The target is a carboxymuconolactone decarboxylase-like domain-containing protein from Pseudoalteromonas.

Target sequence: MLSQQQLYQLLPQLPEALMAMTESAEHQLEPELIHMVRLRVSAINGCRFCIAMHTREAQQSNITEATIAALLNSPAASTFTVTQWAALQWAEALTVLGKHEQLGESMERLQAHYNTEQIVALCAVIIQINGWNRVAIGFDF

Starting minibinder sequence: MKLGEASRKAMRRAEEILNEITKSPKVAKAARRLLRMLRWYYWGIMNEDEEDSDEEVTEEEVDVFVKIARKIIERLKAEDEAQ

Backbone model:
Amino acid sequence: MLSQQQLYQLLPQLPEALMAMTESAEHQLEPELIHMVRLRVSAINGCRFCIAMHTREAQQSNITEATIAALLNSPAASTFTVTQWAALQWAEALTVLGKHEQLGESMERLQAHYNTEQIVALCAVIIQINGWNRVAIGFDF
Amino acid sequence: MKLGEASRKAMRRAEEILNEITKSPKVAKAARRLLRMLRWYYWGIMNEDEEDSDEEVTEEEVDVFVKIARKIIERLKAEDEAQ
């Protein structure tokens, strides 16, 4: 099985594109939110490699251990602000695409709290972390 | 060279590039955060002082990391200047 280094030497554009995808997005969103979304998506996809990194980032951003535990297991609206909860619901809907009929309701809640630039940035974060999850899971990192 | 040694060398080279390219504290802060993320995804190393594994890596693998790091730094600088 390929190591991270062997894989990225074979196709440097892969990690380069994933890094680039959200470089500007971070200006549009609160850092805490980005960490919460990355951790929640990684938990949904079962990516242990990505959970390790984003747990550390969440801890360093003053996200409580109780909140981290909720993100990893079964988050509830009462744990988050309404604004954070809207983003997390949309992140889940975009991650588990087989239930796409729920996207309309999650988008309506999202639009109540975020402008279009922020929603596009959030989309980029969700896509990026799903990409990292798939690389890590697919090559057993 | 060993994985931990390679990661430390790569990060040192990336820091030298950052200091050469920009004096902006804003750009430097953003760059360092992204480089730590890249360090994780590329090397699997969270902290620079972690014990070295027995895994061996090549100089070419270090060079690829540094090339990606340079591109990140250049994009952040260009974006900041366009503001």
């Amino acid at each position: 099985m390929l190591s991270q280094q062997q894989l990225y030497q074979l196709l440097p554009q892969l990690p380069e594109a994933l890094m680039a995808m959200t470089e500007s997005a971070e200006h549009q969103l609160e850092p805490e939110l980005i960490h919460m979304v990355r951790l929640r998506v990684s938990a949904i996809n079962g990516c242990r490699f990505c959970i390790a990194m984003h747990t550390r980032e969440a801890q360093q951003s003053n996200i409580t251990e109780a909140t981290i535990a909720a993100l990893l297991n079964s988050p509830a609206a009462s744990t988050f602000t309404v604004t954070q909860w809207a983003a997390l619901q949309w992140a889940e809907a975009l991650t588990v695409l087989g239930k796409h009929e729920q996207l309309g309701e999650s988008m309506e809640r999202l639009q109540a709290h975020y402008n279009t630039e922020q929603i596009v940035a959030l989309c980029a974060v969700i896509i990026q972390i799903n990409g990292w999850n798939r690389v890590a899971i697919g090559f057993d990192f | 060279m060993k994985l931990g040694e390679a990661s430390r060398k790569a990060m040192r080279r990336a820091e030298e590039i950052l200091n050469e390219i920009t004096k902006s504290p804003k750009v430097a802060k953003a760059a360092r955060r992204l480089l730590r993320m890249l360090r994780w995804y590329y090397w699997g190393i969270m902290n620079e002082d972690e014990e070295d594994s027995d895994e061996e890596v090549t100089e070419e693998e270090v060079d690829v990391f540094v090339k990606i790091a340079r591109k990140i730094i250049e994009r952040l600088k260009a974006e900041d200047e366009a503001q």

Every structure and every effect on binding described here is computed by a model, and none is measured.

## Leu34→Ile and Leu38→Val

On the binder's second helix, Leu34 lies against target Met19 and Glu23, and Leu38 also meets Met19. What happens with Leu34→Ile and Leu38→Val together?

The variant ranks lower, so the starting sequence remains the working design. Val38 still reaches Met19, but Ile34 only grazes its partners, and some contacts elsewhere disappear. Both new side chains branch close to the backbone, which may suit this helix less well than leucine does.

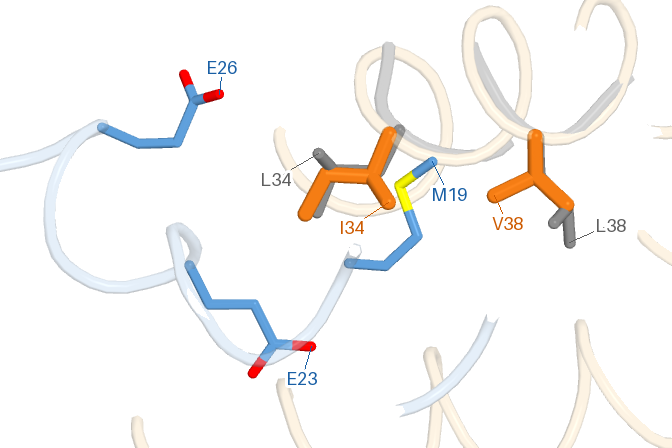
Leu34→Ile and Leu38→Val, with old side chains in gray, new ones in orange, and target Met19, Glu23 and Glu26 in blue. Each close-up shows one of several predicted models, with close polar atoms joined by dashes; only those that persist from model to model count as bonds in the text.

## Ile72→Tyr and Glu79→His

On the binder's third helix, Ile72 touches target Met19 and Glu23, while Glu79 hydrogen-bonds to target Ser24. How do Ile72→Tyr and Glu79→His fare?

Predicted affinity falls sharply, and the model cannot place the binder reliably. A tyrosine ring may crowd Met19, though either mutation could be responsible.

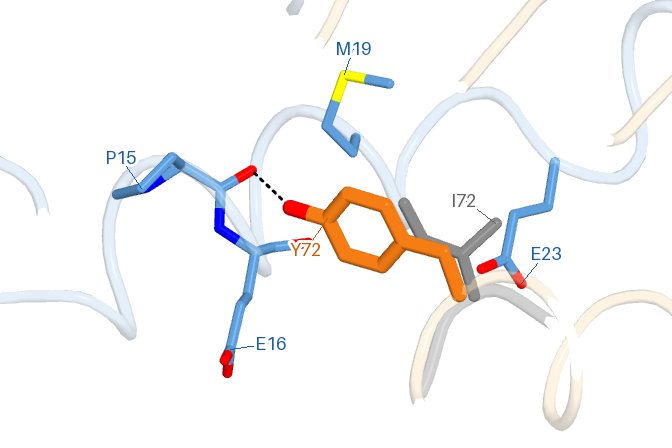
Ile72→Tyr beside target Pro15, Glu16, Met19 and Glu23.

## Tyr41→Phe

Binder Tyr41 sits among target Phe49, Cys50 and Trp132 and hydrogen-bonds to His54. What follows when Tyr41→Phe removes its hydroxyl?

By the model, the variant is far less likely to bind, and its position on the target is uncertain. Since the ring is retained, the hydrogen bond to His54 is probably an important anchor.

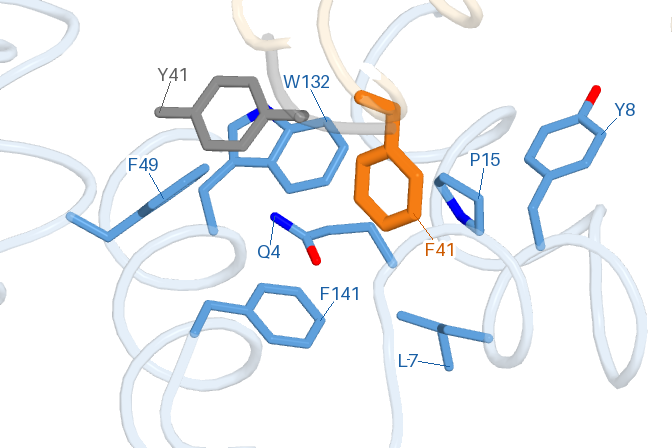
Tyr41→Phe with target residues including Tyr8, Phe49 and Trp132.

## Leu3→Val

Leu3, on the binder's first helix, brushes target Gln5. What does Leu3→Val do?

The ranking hardly moves, and the mutation is not kept. Val3 makes no lasting contact with the target, but there was probably little to lose here.

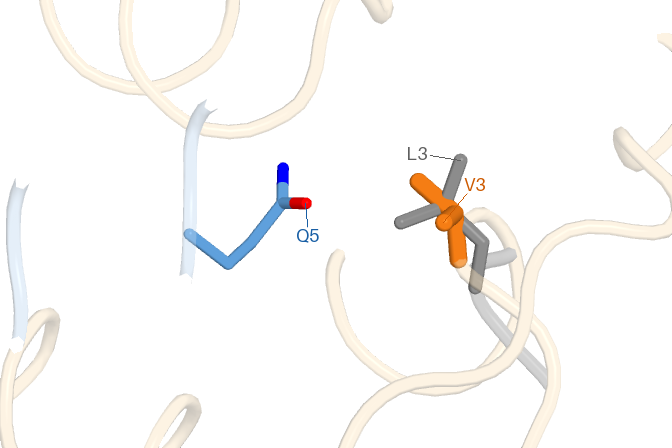
Leu3→Val near target Gln5.

## Met37→Asn and Lys71→Tyr

Binder Met37 nestles against target Met19, Arg38 and Met53, and binder Lys71 forms a salt bridge with target Glu16. Where do Met37→Asn and Lys71→Tyr leave the design?

It ranks far lower, with no dependable bound arrangement. Short, polar asparagine seems ill suited to lie between two methionines, and tyrosine lacks the charge for a salt bridge. The two effects cannot be separated.

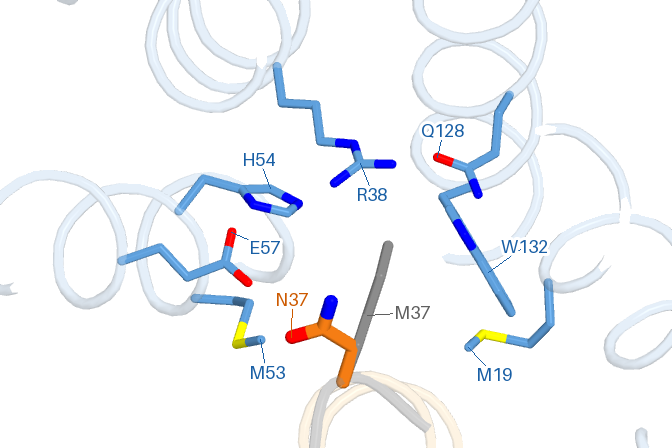
Met37→Asn, overlaid on the earlier design's pose, near target Met19, Arg38 and Met53.

## Tyr41→Val

What if Tyr41→Val puts a small, branched side chain where the binder's tyrosine meets target Phe49, Cys50, His54 and Trp132?

Predicted affinity drops steeply, and no convincing complex emerges. Valine and phenylalanine are both hydrophobic, yet neither substitutes for tyrosine, which suggests that this site needs a polar tip able to reach His54.

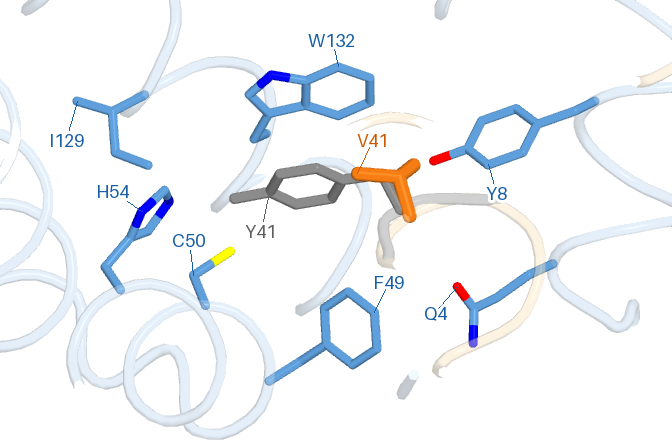
Tyr41→Val with target Phe49, Cys50, His54 and Trp132.

## Tyr42→His

Binder Tyr42 rests against target Gln5 and Tyr8, and its backbone hydrogen-bonds to Gln5. How does Tyr42→His compare?

This variant is less likely to bind, according to the model. His42 keeps Tyr8 but loses Gln5, and binder Val57 and Val64 also lose contacts. A smaller, more polar ring may support this end of the interface less well.

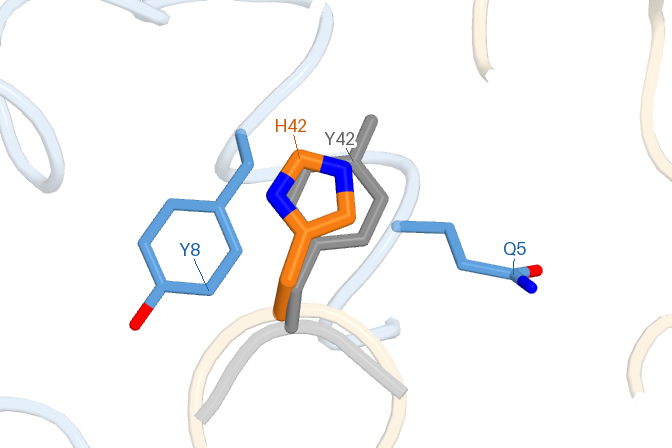
Tyr42→His beside target Gln5 and Tyr8.

## Val64→Met

Val64, on the binder's third helix, touches target Gln9 and Pro12. What comes of lengthening it with Val64→Met?

Predicted affinity is essentially unchanged, and valine stays. Methionine meets the same two residues, so the site appears to accept extra length without rewarding it.

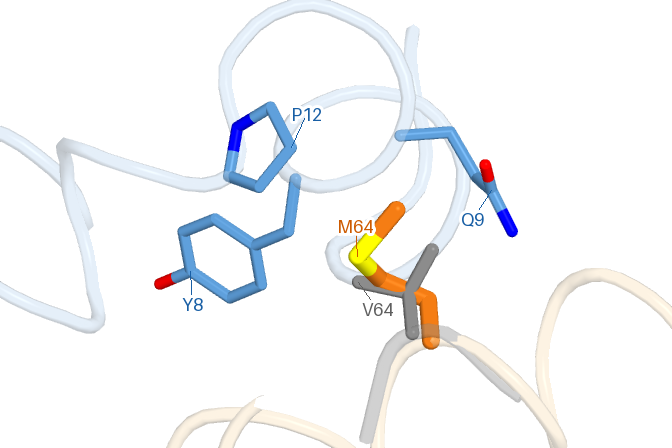
Val64→Met near target Tyr8, Gln9 and Pro12.

## Leu38→Val and Tyr42→His

Binder Leu38 contacts target Met19, and one helical turn along, Tyr42 contacts target Gln5 and Tyr8. What is the effect of combining Leu38→Val with Tyr42→His?

The pair ranks far below the working design, and the model finds no trustworthy placement. Tyr42→His alone costs less, so shortening Leu38 probably weakens a second support on the same helix.

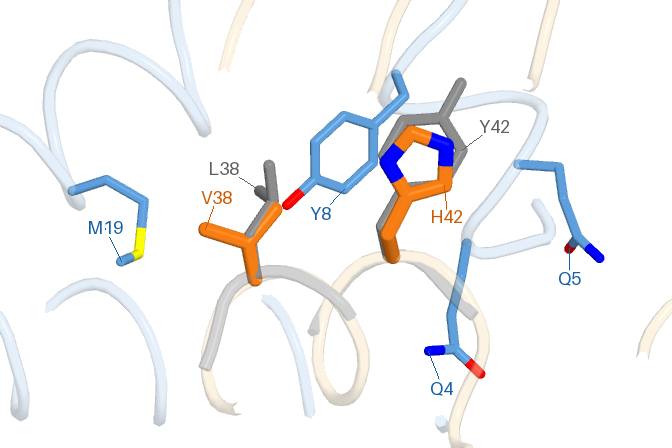
Tyr42→His and Leu38→Val with target Gln5, Tyr8 and Met19.

## Leu34→His and Trp40→Gly

Binder Leu34 touches target Met19 and Glu23. Binder Trp40 covers target Phe49, Ala52 and Met53 and hydrogen-bonds to the Phe49 backbone. What should we expect from Leu34→His with Trp40→Gly?

Predicted affinity rises, and this becomes the working design. His34 hydrogen-bonds to target Glu26. Gly40 makes little contact, but binder Tyr41 now lies against target Met53 and His54, and binder Met46 reaches Phe49. The new bond may help, or removing the bulky tryptophan may let its neighbours settle closer; neither mutation is tested alone.

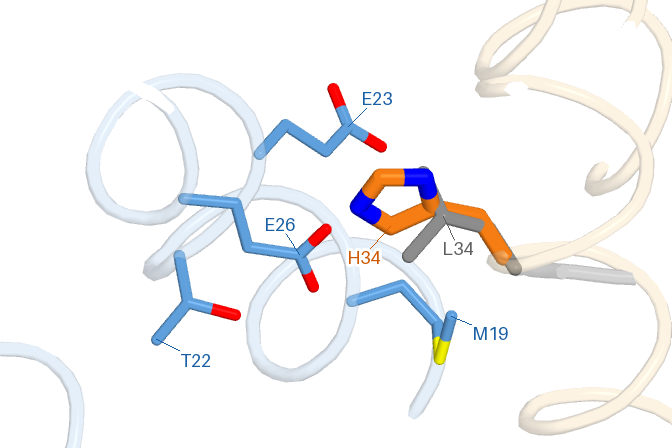
Leu34→His beside target Met19, Thr22, Glu23 and Glu26.

## Glu61→Leu and Arg75→Ala

On the binder's third helix, Glu61 touches target Gln5, while Arg75 lies over target Ala20 and forms salt bridges with Glu16 and Glu23. How does the model judge Glu61→Leu with Arg75→Ala?

It finds the variant much less likely to bind, and both mutations are dropped. Leu61 contacts target Gln5, Tyr8 and Gln9, but Ala75 scarcely reaches Glu23, and binder Met37 loses target Met19. Removing a positive charge from between two glutamates is a plausible cause, although Leu61 may contribute.

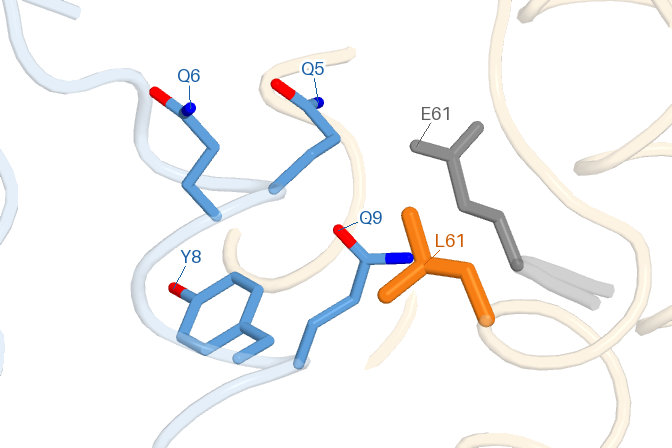
Glu61→Leu with target Gln5, Gln6, Tyr8 and Gln9.

## Tyr42→Phe and Trp43→Phe

Binder Tyr42 and Trp43 both lean on target Gln5, and Tyr42 also meets target Tyr8. Which way do Tyr42→Phe and Trp43→Phe move the ranking?

The variant ranks higher and is carried forward. The phenylalanines keep the same partners, including the backbone hydrogen bond from position 42, so that tyrosine's hydroxyl appears dispensable. Elsewhere, binder His34 loses its bond to target Glu26. The contacts do not explain the gain.

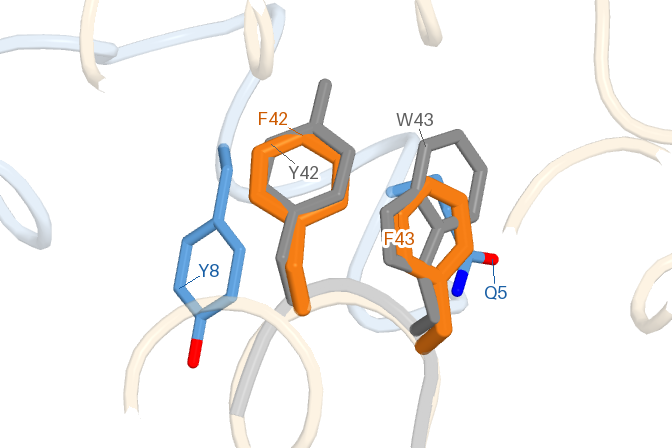
Tyr42→Phe and Trp43→Phe beside target Gln5 and Tyr8.

## Phe43→Arg and Glu61→Gln

Binder Phe43 touches target Gln5, and binder Glu61 touches Gln5 and Gln9. What happens when Phe43→Arg and Glu61→Gln make this region more positive?

Predicted affinity falls a long way, and neither is kept. Both new residues hydrogen-bond to target Gln4, Arg43 through its backbone, while binder Phe42 and Val57 lose Gln5. This end of the interface seems to shift into a less favorable alignment.

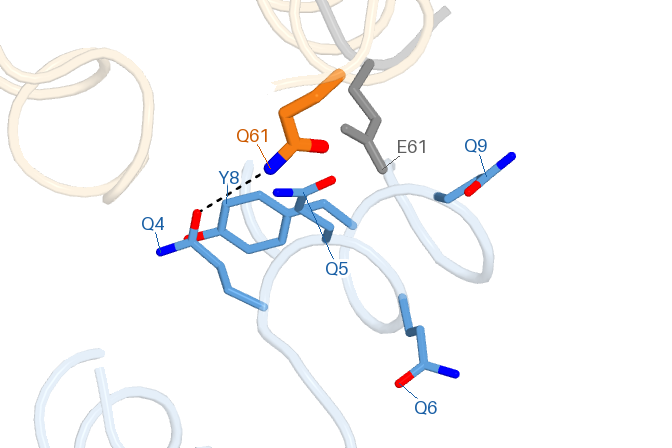
Glu61→Gln near target Gln4, Gln5, Tyr8 and Gln9.

## Glu79→Ile

In the working design, binder Glu79 hydrogen-bonds to target Ser24 and His27. What does the nonpolar side chain of Glu79→Ile do here?

By the model, binding becomes more likely, and Ile79 joins the working design. It lies against target Glu23 and Ser24, and binder Leu76 also comes to touch Glu23. Closer packing, together with removing a negative charge near that glutamate, probably outweighs the lost hydrogen bonds.

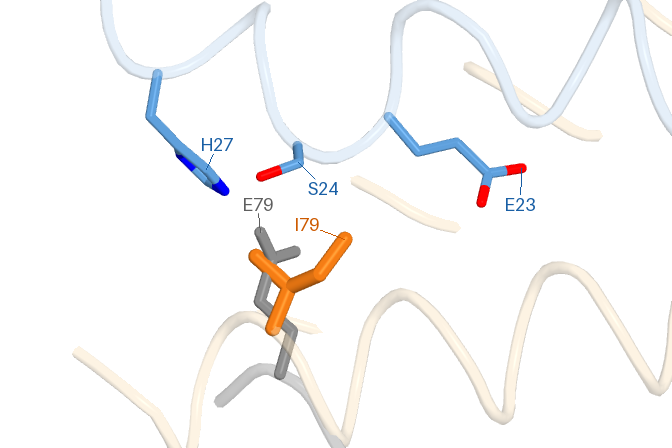
Glu79→Ile beside target Glu23, Ser24 and His27.

## Glu61→Gln and Val64→Leu

Binder Glu61 meets target Gln5 and Gln9, and binder Val64 meets target Gln9 and Pro12. How do Glu61→Gln and Val64→Leu perform together?

They rank about level with the working design, which stays as it is. Gln61 hydrogen-bonds to Gln9 and the Gln5 backbone, and Leu64 touches target Tyr8 and Pro12, but binder Phe42 loses Gln5. Gains and losses may cancel. Because Gln61 is tolerated here, Arg43 looks the likelier cause of the earlier fall.

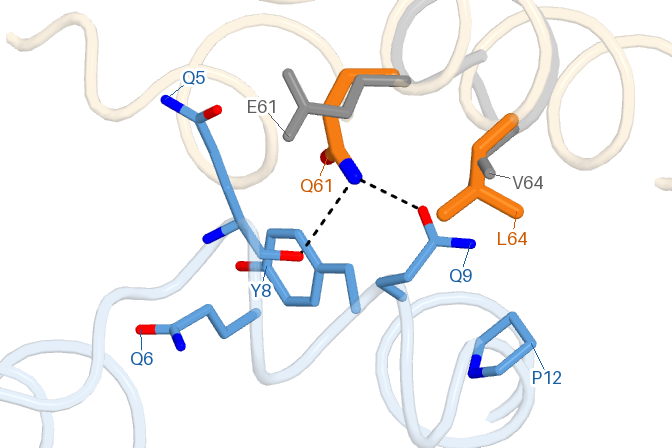
Glu61→Gln and Val64→Leu with target Gln5, Tyr8, Gln9 and Pro12.

## Leu38→Tyr and Phe42→Ile

Binder Leu38 rests on target Met19, and binder Phe42 on target Gln5 and Tyr8. What if Leu38→Tyr and Phe42→Ile move the aromatic ring one turn along the helix?

The variant ranks much lower and is set aside. Tyr38 still touches Met19. Ile42 keeps the backbone bond and Tyr8, but trades its packing against Gln5 for target Pro15. These modest changes do not fully explain the drop, though side-chain shape may matter at either position.

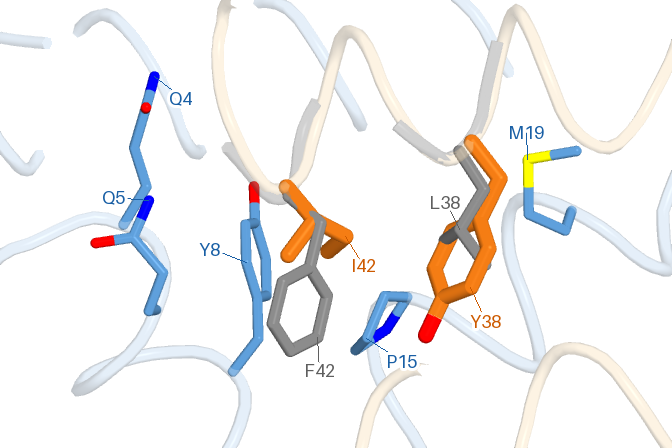
Phe42→Ile and Leu38→Tyr with target Gln5, Tyr8, Pro15 and Met19.

## What the target asks of a binder

The best design overall carries Leu34→His, Trp40→Gly, Tyr42→Phe, Trp43→Phe and Glu79→Ile. It ranks far above the start, and its interface is predicted with confidence.

Final sequence: MKLGEASRKAMRRAEEILNEITKSPKVAKAARRHLRMLRGYFFGIMNEDEEDSDEEVTEEEVDVFVKIARKIIERLKAIDEAQ

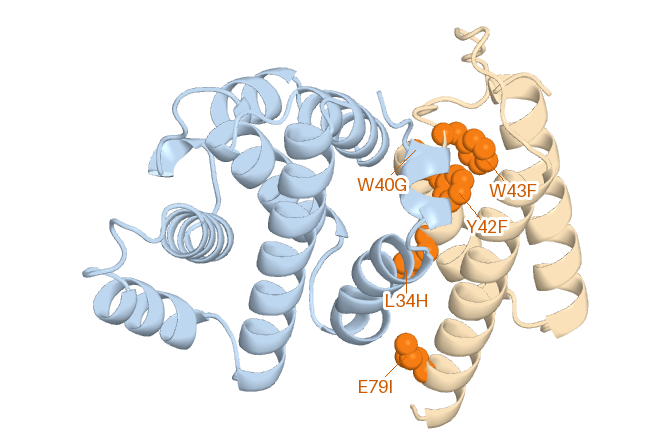
The whole final complex, with the target in pale blue, the binder in pale orange and side chains that differ from the start as orange spheres.

On the binder's second helix, the predictions favor tyrosine at 41, hydrogen-bonded to target His54, with hydrophobic Met37 and Leu38 against target Met19. They favor phenylalanines at 42 and 43 beside target Gln5, and histidine at 34 together with glycine at 40, each change supported only as part of its pair.

On the third helix, the favored design keeps positive Lys71 and Arg75 facing the acidic patch of target Glu16 and Glu23, with nonpolar Ile72 and Ile79 alongside. Binder position 64 is more permissive, accepting longer hydrophobic side chains.

The predictions argue against replacing binder Tyr41 with phenylalanine or valine, or putting histidine at 42. With less certainty, because these mutations come in pairs, they also disfavor a short polar residue at 37, a smaller or bulkier one at 38, arginine at 43, tyrosine at 72, and loss of the positive charge at 71 or 75.